# A nanobody against a ribosomal protein uL30-like domain

The target is the large ribosomal subunit protein uL30-like ferredoxin-like fold domain-containing protein from unclassified Candidatus Nanohaloarchaea.

Target sequence: MIVAVQIRGRVDARDKAKKALDHLGLQNRNQAVLLEDNNAIRGQLSVAKDYITYGTVDEETVENLEEASDTSLETGETVNLSPPSGGFKDTRQQVGQGGSLGERNNMDGLVNKMV

Starting nanobody, numbered sequentially along the chain: DVQLVESGGGLVQPGGSLRLSCAASESIFSKRLMAWYRQGPGEQRELVAVIFSRGNTYYADSVKGRFTISRDNAKNMVYLLMSNLRPEDTAVYYCNRNSYGPWGQGTQVTVSS

Here is the predicted structure of the unmutated complex.
Amino acid sequence: MIVAVQIRGRVDARDKAKKALDHLGLQNRNQAVLLEDNNAIRGQLSVAKDYITYGTVDEETVENLEEASDTSLETGETVNLSPPSGGFKDTRQQVGQGGSLGERNNMDGLVNKMV
Amino acid sequence: DVQLVESGGGLVQPGGSLRLSCAASESIFSKRLMAWYRQGPGEQRELVAVIFSRGNTYYADSVKGRFTISRDNAKNMVYLLMSNLRPEDTAVYYCNRNSYGPWGQGTQVTVSS
């Protein structure tokens, strides 16, 4: 399973990125979405990479995310999370460059800080 | 309507300890995570600690090792044991199941020599 979290507002996003965010179900900052890990989904994540952070999660994190939801959480459904304590690092740079955007090795730590 | 009551705050010296309590209604508490948040002067509200219905916990890096969250499901109570308090822990502390509200009155913790 993959979780994606929207970090940047989408108002100024290019049409391609907006369409990708729509396909992922992401409308607002701090929204998270639970996704299947397949090539089609990863393609959408890559297109939206300048607005989101994403990565794999373990089963415990999925269960924790379900507790943060008002409803039973299924793939494609969103959860409104809170900003992490201390905020995000640079929201205009990728994780490998000291920022917050794009793919992470996993999302377990970040998601559990944002409940 | 707000169904959360925080208590246990106070004035304490650096290095001191406090135990905060949160009474929550069953509609908020049942099968849900409970968390403590805090808001310092001029700051945004931030997550401090969370405890899930299964008993697993997570802590903000700034409090890890010093704070312990616990819950009593039979009484719909959540606790935050704070030790080795520092001036930067000064804030109003709130409990909730999420960061969006509704919020109780909170309980003031002031760490000052």

All structures and binding effects described here are computed, not measured.

1. The first candidate combines R54K in CDR2 with Y100Q in CDR3. Arg54 forms salt bridges with the target's helical Glu63 and Glu67 and a hydrogen bond to Asn64, while Tyr100 rests against target Asn80. The pair outperforms the starting design in silico and becomes the running best. Lys54 keeps only the Glu63 salt bridge, and Gln100 merely grazes Asn80 and Leu81. These sparser contacts do not explain the gain, and neither change can be credited alone.

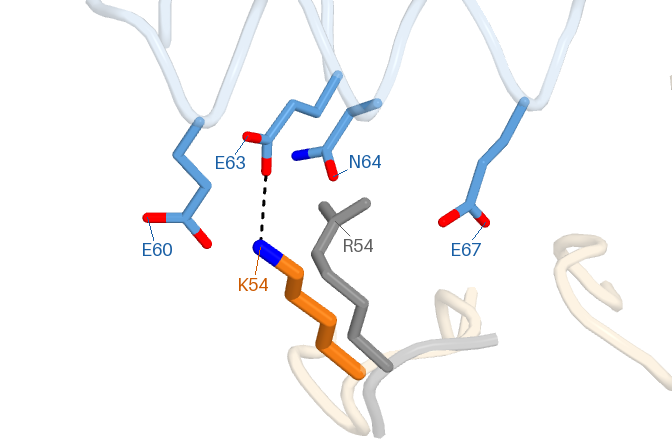
R54K near Glu60, Glu63, Asn64 and Glu67, with the old side chain in gray, the new one in orange and target residues in blue. Only one of the repeated predictions is pictured each time, with dashes for its possible hydrogen bonds; the text follows the consensus of the predictions, so the two can differ.

2. N56S shortens a CDR2 side chain that hydrogen-bonds to target Glu60 and Asn64. The change is predicted to be beneficial and is carried forward. Ser56 retains the bond to Glu60, and the binder's Ser99 gains one to target Ser82. A compact hydroxyl may serve the carboxylate adequately while letting the nanobody settle more comfortably.

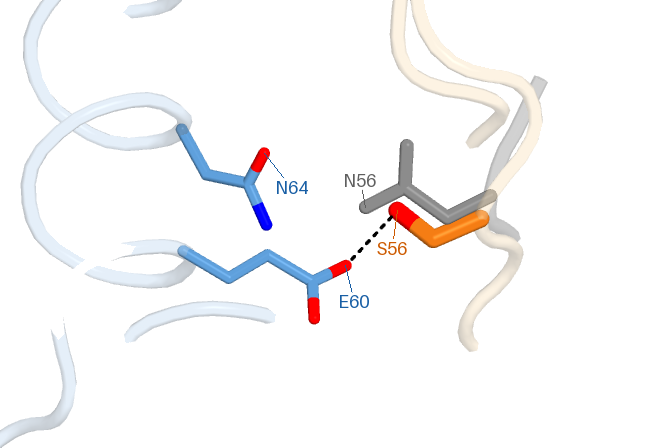
N56S beside target Glu60 and Asn64.

3. Y59S removes an aromatic ring from a CDR2 position that only brushes target Lys113. The predicted effect is neutral, so the running best stands. Ser59 is just as marginal a contact, suggesting that this side chain contributes little to recognition.

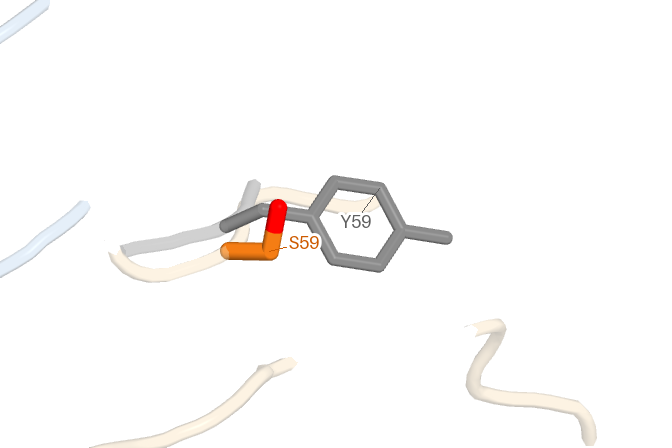
Y59S, with no target residue near enough to be drawn.

4. Y58Q replaces the neighbouring CDR2 tyrosine, which both lies against target Asn112 and hydrogen-bonds to it. This candidate underperforms the running best by a wide margin in silico and is discarded. No reliable binding arrangement emerges. Glutamine can form hydrogen bonds, but probably lacks the reach and broad, rigid surface that tyrosine offers.

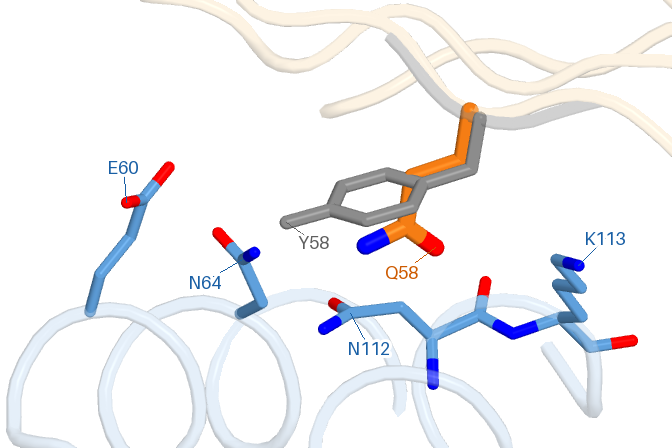
Y58Q laid onto the earlier design's pose, with target Glu60, Asn64, Asn112 and Lys113.

5. In CDR3, S99H exchanges a serine that hydrogen-bonds to target Ser82 for an imidazole. The candidate outperforms the running best in silico and takes its place. His99 hydrogen-bonds to the backbone of target Asn80 and nestles against Leu81, Ser82 and Val115. The ring plausibly fills space that serine leaves empty while still supplying a polar partner for the main chain.

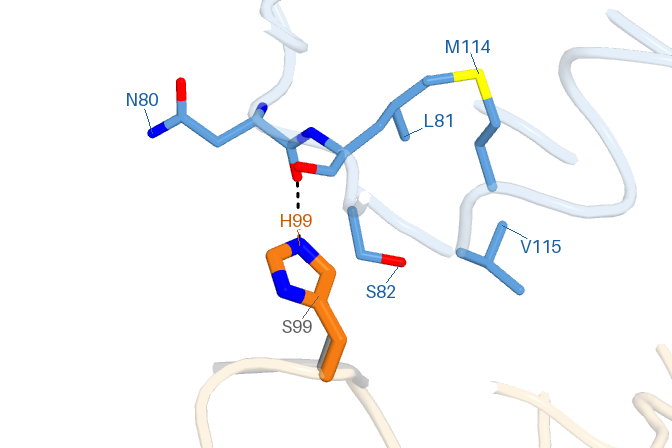
S99H among target Asn80, Leu81, Ser82, Met114 and Val115.

6. S53R puts a long cation in CDR2, where Ser53 hydrogen-bonds to target Glu67 through both its backbone and its hydroxyl. The change is predicted to be deleterious and is not kept. Arg53 preserves only the backbone bond, although the binder's Arg97 gains a salt bridge to target Asp70. Complementary charge seems a poor substitute for a short, well-placed hydrogen bond.

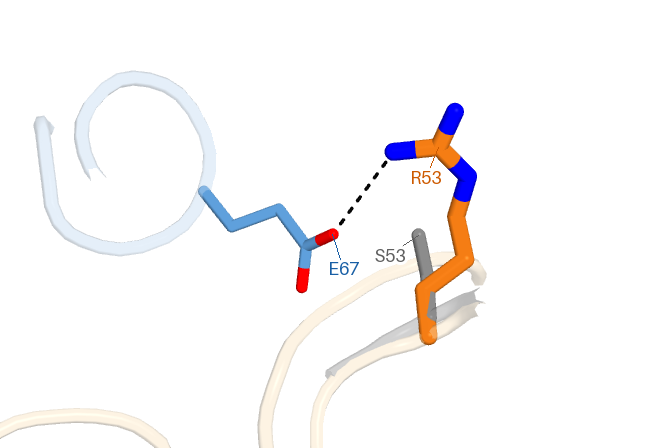
S53R next to target Glu67.

7. L33Y enlarges a CDR1 residue that contacts target Glu67, Ala68 and Val115 and makes a backbone hydrogen bond to Glu67. In silico the candidate is about level with the running best, which is retained. Tyr33 reproduces these interactions, while the binder's Leu47 loses contact with Val115. The site apparently accommodates a ring without rewarding it.

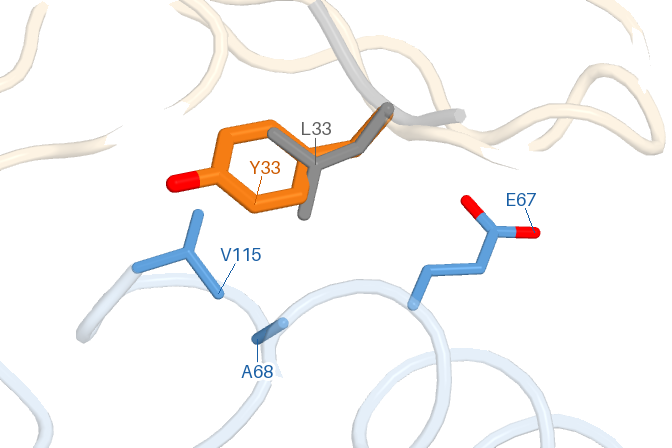
L33Y with target Glu67, Ala68 and Val115.

8. F52A reduces a CDR2 phenyl side chain to a methyl. Phe52 sits against target Asn64, Glu67, Asn112 and Val115. The prediction is strongly deleterious, and the change is rejected. Ala52 scarcely reaches Asn64 and Glu67, and the nanobody shifts. Its Leu33 and Ser56 find new contacts along the target's acidic helix, but framework residues lose theirs: Tyr37 and Leu47 with Val115, and Glu46 with Ser85. The ring probably sets the orientation of the whole binder by bridging that helix and the target's C-terminal end.

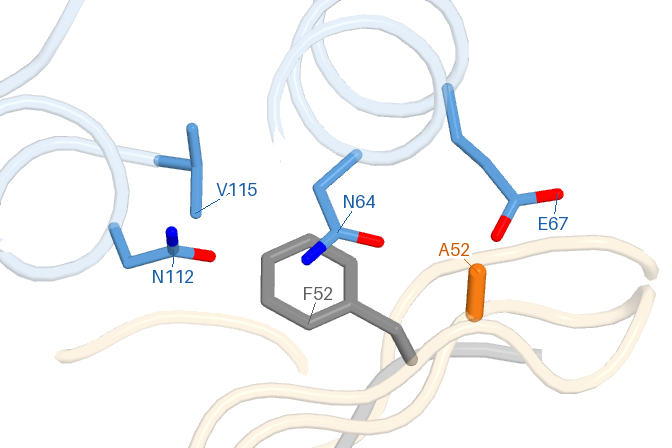
F52A facing target Asn64, Glu67, Asn112 and Val115.

9. Y58N places a short amide where Tyr58 hydrogen-bonds to target Asn112 and now rests on both Asn112 and Lys113. The candidate greatly underperforms in silico and is set aside. As with glutamine, the complex cannot be modelled with confidence, which suggests that polarity alone is insufficient here.

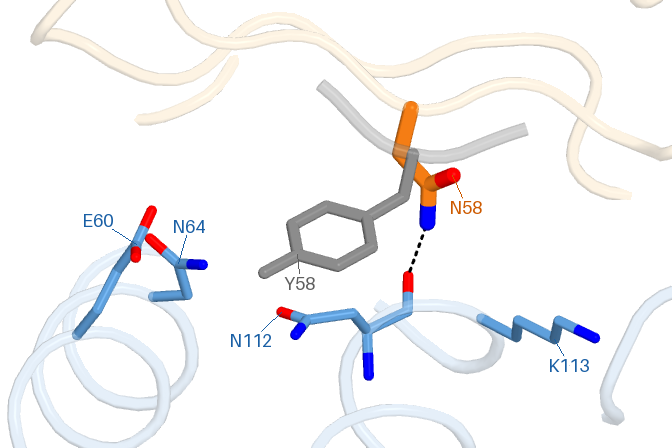
Y58N near target Glu60, Asn64, Asn112 and Lys113.

10. S53Y and H99Y introduce tyrosines in CDR2 and CDR3. Ser53 hydrogen-bonds to target Glu67, while His99 bonds to the Asn80 backbone and touches Leu81, Ser82 and Val115. Together the changes are predicted to be highly deleterious, and neither is kept. Tyr53 retains only its backbone bond, and Tyr99 lies against Ser82 and Pro83 without bonding to Asn80. Elsewhere, binder Gln44 meets Pro83 and Arg97 pairs with Asp70, but the Leu47–Val115, Phe52–Asn112 and Ser56–Glu60 contacts between binder and target disappear. Either ring could be too bulky for its site.

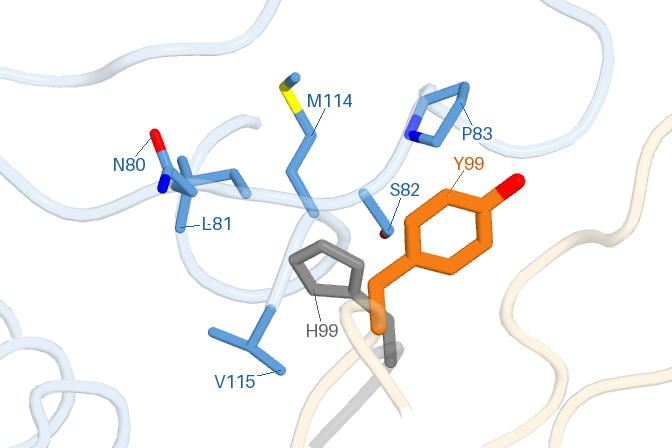
H99Y with target Asn80, Leu81, Ser82, Pro83, Met114 and Val115.

11. Y58Q returns, this time in the design carrying His99, and again removes the tyrosine that engages target Asn112 and Lys113. It falls far below the running best in silico and is dropped. No dependable pose is found, so the added CDR3 contacts appear unable to compensate for the tyrosine.

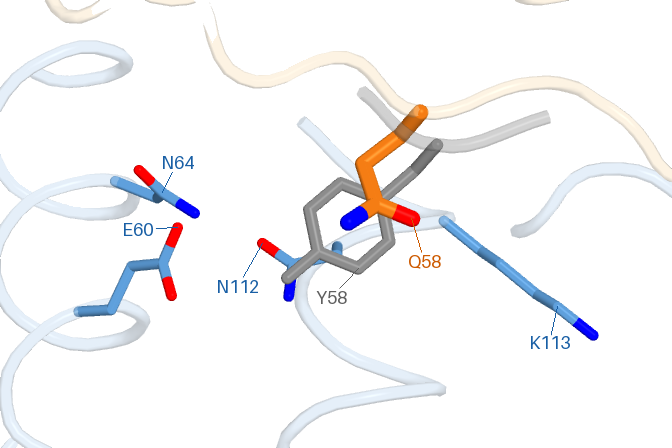
Y58Q alongside target Glu60, Asn64, Asn112 and Lys113.

12. S53G and Y58F each remove a hydroxyl from CDR2, the first bonded to target Glu67 and the second to Asn112. A large deleterious effect is predicted, and the running best is unchanged. Gly53 keeps the backbone bond. Phe58 still lies on Asn112 but loses the hydrogen bond and the Lys113 contact. The hydroxyls may well matter, though their contributions cannot be separated from each other or from glycine's added flexibility.

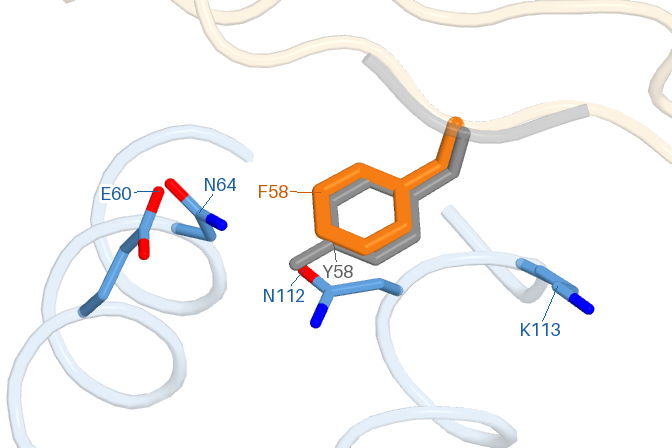
Y58F with target Glu60, Asn64, Asn112 and Lys113.

13. R32D and S53D bring carboxylates into CDR1 and CDR2. Arg32, which bonds to the target backbone at Glu67, Ser69 and Asp70 in the starting design, now only skims Glu67 and Asp70, while Ser53 hydrogen-bonds to Glu67. The candidate underperforms severely in silico and goes no further. Its placement on the target is uncertain. Repulsion from this acidic patch is a likely cause, but the share of each change is unknown.

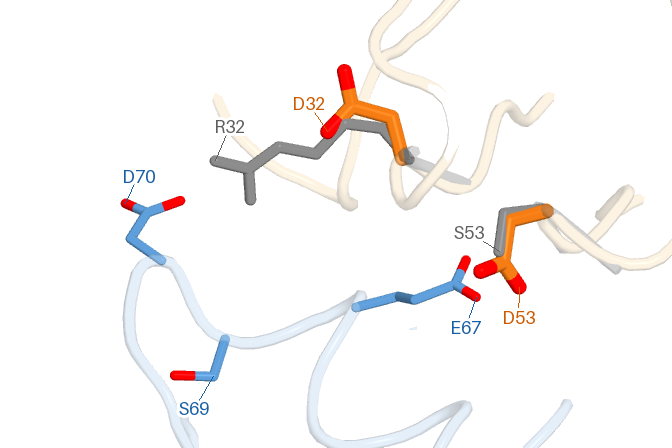
S53D and R32D laid onto the earlier design's pose, near target Glu67, Ser69 and Asp70.

14. S56R replaces the serine bonded to target Glu60, and H99S withdraws the imidazole from Asn80, Leu81, Ser82 and Val115. The combination is predicted to be strongly deleterious and is not adopted. It yields no credible complex. Because the second candidate docks with Ser99 and differs only at position 56, the arginine is implicated, perhaps being too long for the space beside Glu60.

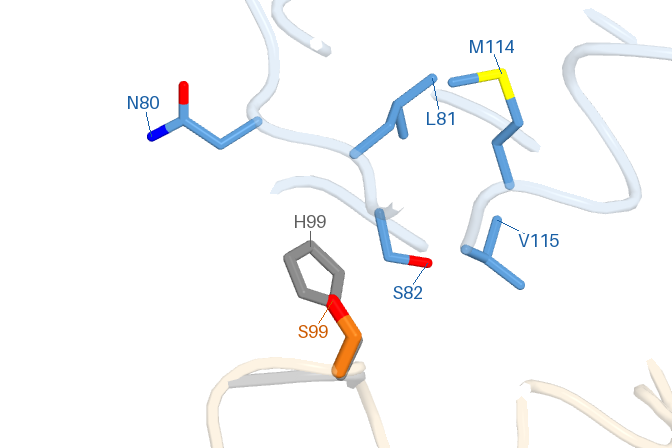
H99S laid onto the earlier design's pose, with target Asn80, Leu81, Ser82, Met114 and Val115.

15. V50A and K54L alter CDR2, where Val50 touches target Val115 and Lys54 forms a salt bridge with Glu63. In silico this candidate trails the running best by a long way, and both changes are discarded. The modelled pose is unreliable. Alanine offers less nonpolar surface and leucine cannot pair with a carboxylate, so either loss could be responsible.

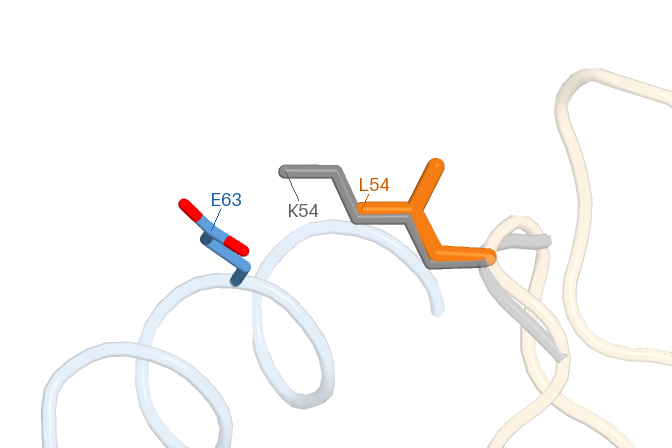
K54L laid onto the earlier design's pose, beside target Glu63.

16. R32H alone replaces the CDR1 arginine that lightly touches target Glu67 and Asp70. The change is predicted to be very deleterious, and Arg32 stays. Yet His32 hydrogen-bonds to Asp70 and the Glu67 backbone, and Asp70 also gains a salt bridge from binder Arg97 and a hydrogen bond from Asn98. The contacts do not account for the result. Arginine's positive charge may help near this acidic surface even without close pairing.

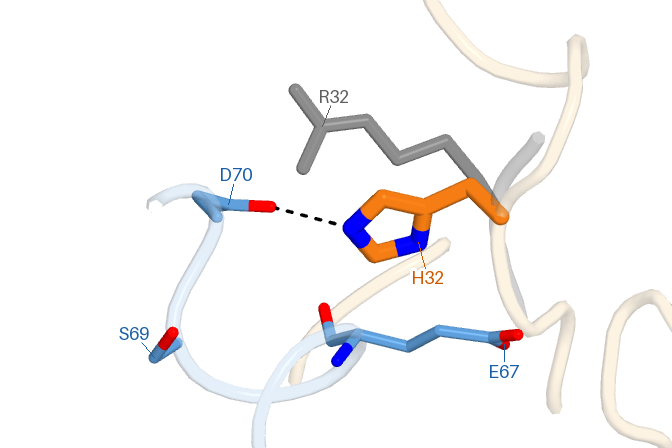
R32H near target Glu67, Ser69 and Asp70.

17. R32Y puts a larger, uncharged ring in place of the same arginine at the edge of target Glu67 and Asp70. This candidate underperforms heavily in silico and is rejected. No trustworthy pose results. Aspartate, histidine and tyrosine all give up a full positive charge, which is consistent with an electrostatic role for Arg32.

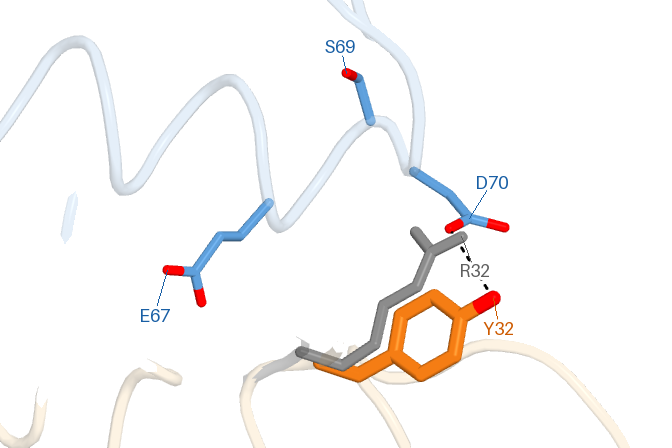
R32Y beside target Glu67, Ser69 and Asp70.

18. F52W and S53N enlarge adjacent CDR2 residues: the phenylalanine against target Asn64, Glu67, Asn112 and Val115, and the serine bonded to Glu67. The predicted outcome is sharply deleterious, so the running best remains. The binder cannot be placed with confidence. Crowding against the helix is plausible, but cannot be assigned to either change alone.

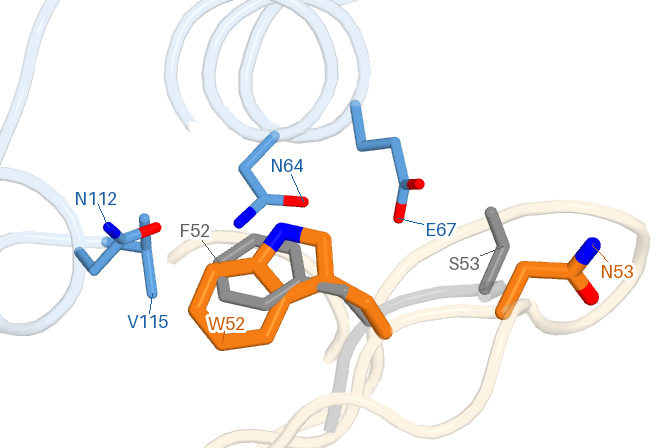
F52W and S53N laid onto the earlier design's pose, with target Asn64, Glu67, Asn112 and Val115.

19. F52H substitutes a smaller, polar ring for the phenyl group among target Asn64, Glu67, Asn112 and Val115. The candidate greatly underperforms in silico and is not retained. Its binding mode is unresolved. Taken with the alanine and tryptophan candidates, this suggests that the site favors both the size and the nonpolar character of phenylalanine.

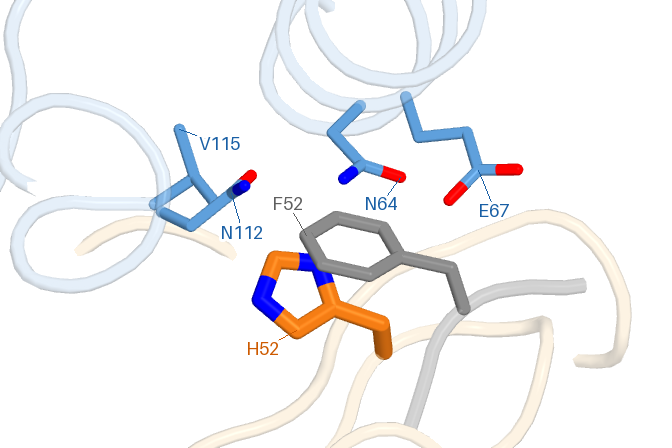
F52H among target Asn64, Glu67, Asn112 and Val115.

The best design overall is the fifth candidate, which carries R54K, N56S, S99H and Y100Q. It far outperforms the starting nanobody in silico, although its predicted interface is only moderately confident.

Final sequence: DVQLVESGGGLVQPGGSLRLSCAASESIFSKRLMAWYRQGPGEQRELVAVIFSKGSTYYADSVKGRFTISRDNAKNMVYLLMSNLRPEDTAVYYCNRNHQGPWGQGTQVTVSS

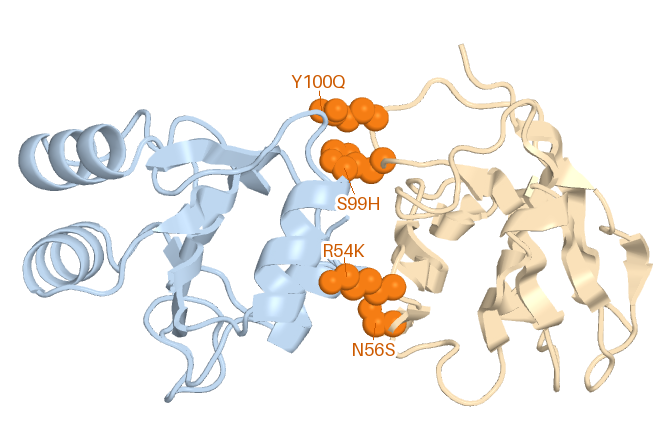
The whole final complex, with the target in pale blue, the binder in pale orange and side chains that differ from the start as orange spheres.

The predictions favor a binder that spans the target's acidic helix and its C-terminal end. The best-supported requirements are phenylalanine at binder position 52, bridging those surfaces, and tyrosine at 58, offering a ring and a hydroxyl to Asn112. Along the helix, the preferred residues are small hydroxyl donors at 53 and 56, for Glu67 and Glu60, and arginine at 32. Lysine at 54 pairs with Glu63, though its benefit is never isolated. Histidine at 99 suits the backbone and loop surface from target Asn80 to Ser82.

In the final model, binder Leu33, Tyr37, Leu47 and Val50 gather around target Val115, while framework Glu46 and Asp61 engage target Ser85 and Lys113. Position 33 tolerates tyrosine, and position 59 tolerates serine. The predictions argue against replacing the rings at 52 and 58, removing Arg32, placing bulky residues at 53 or 56 even when their charge looks complementary, and adding carboxylates opposite target Glu67 and Asp70.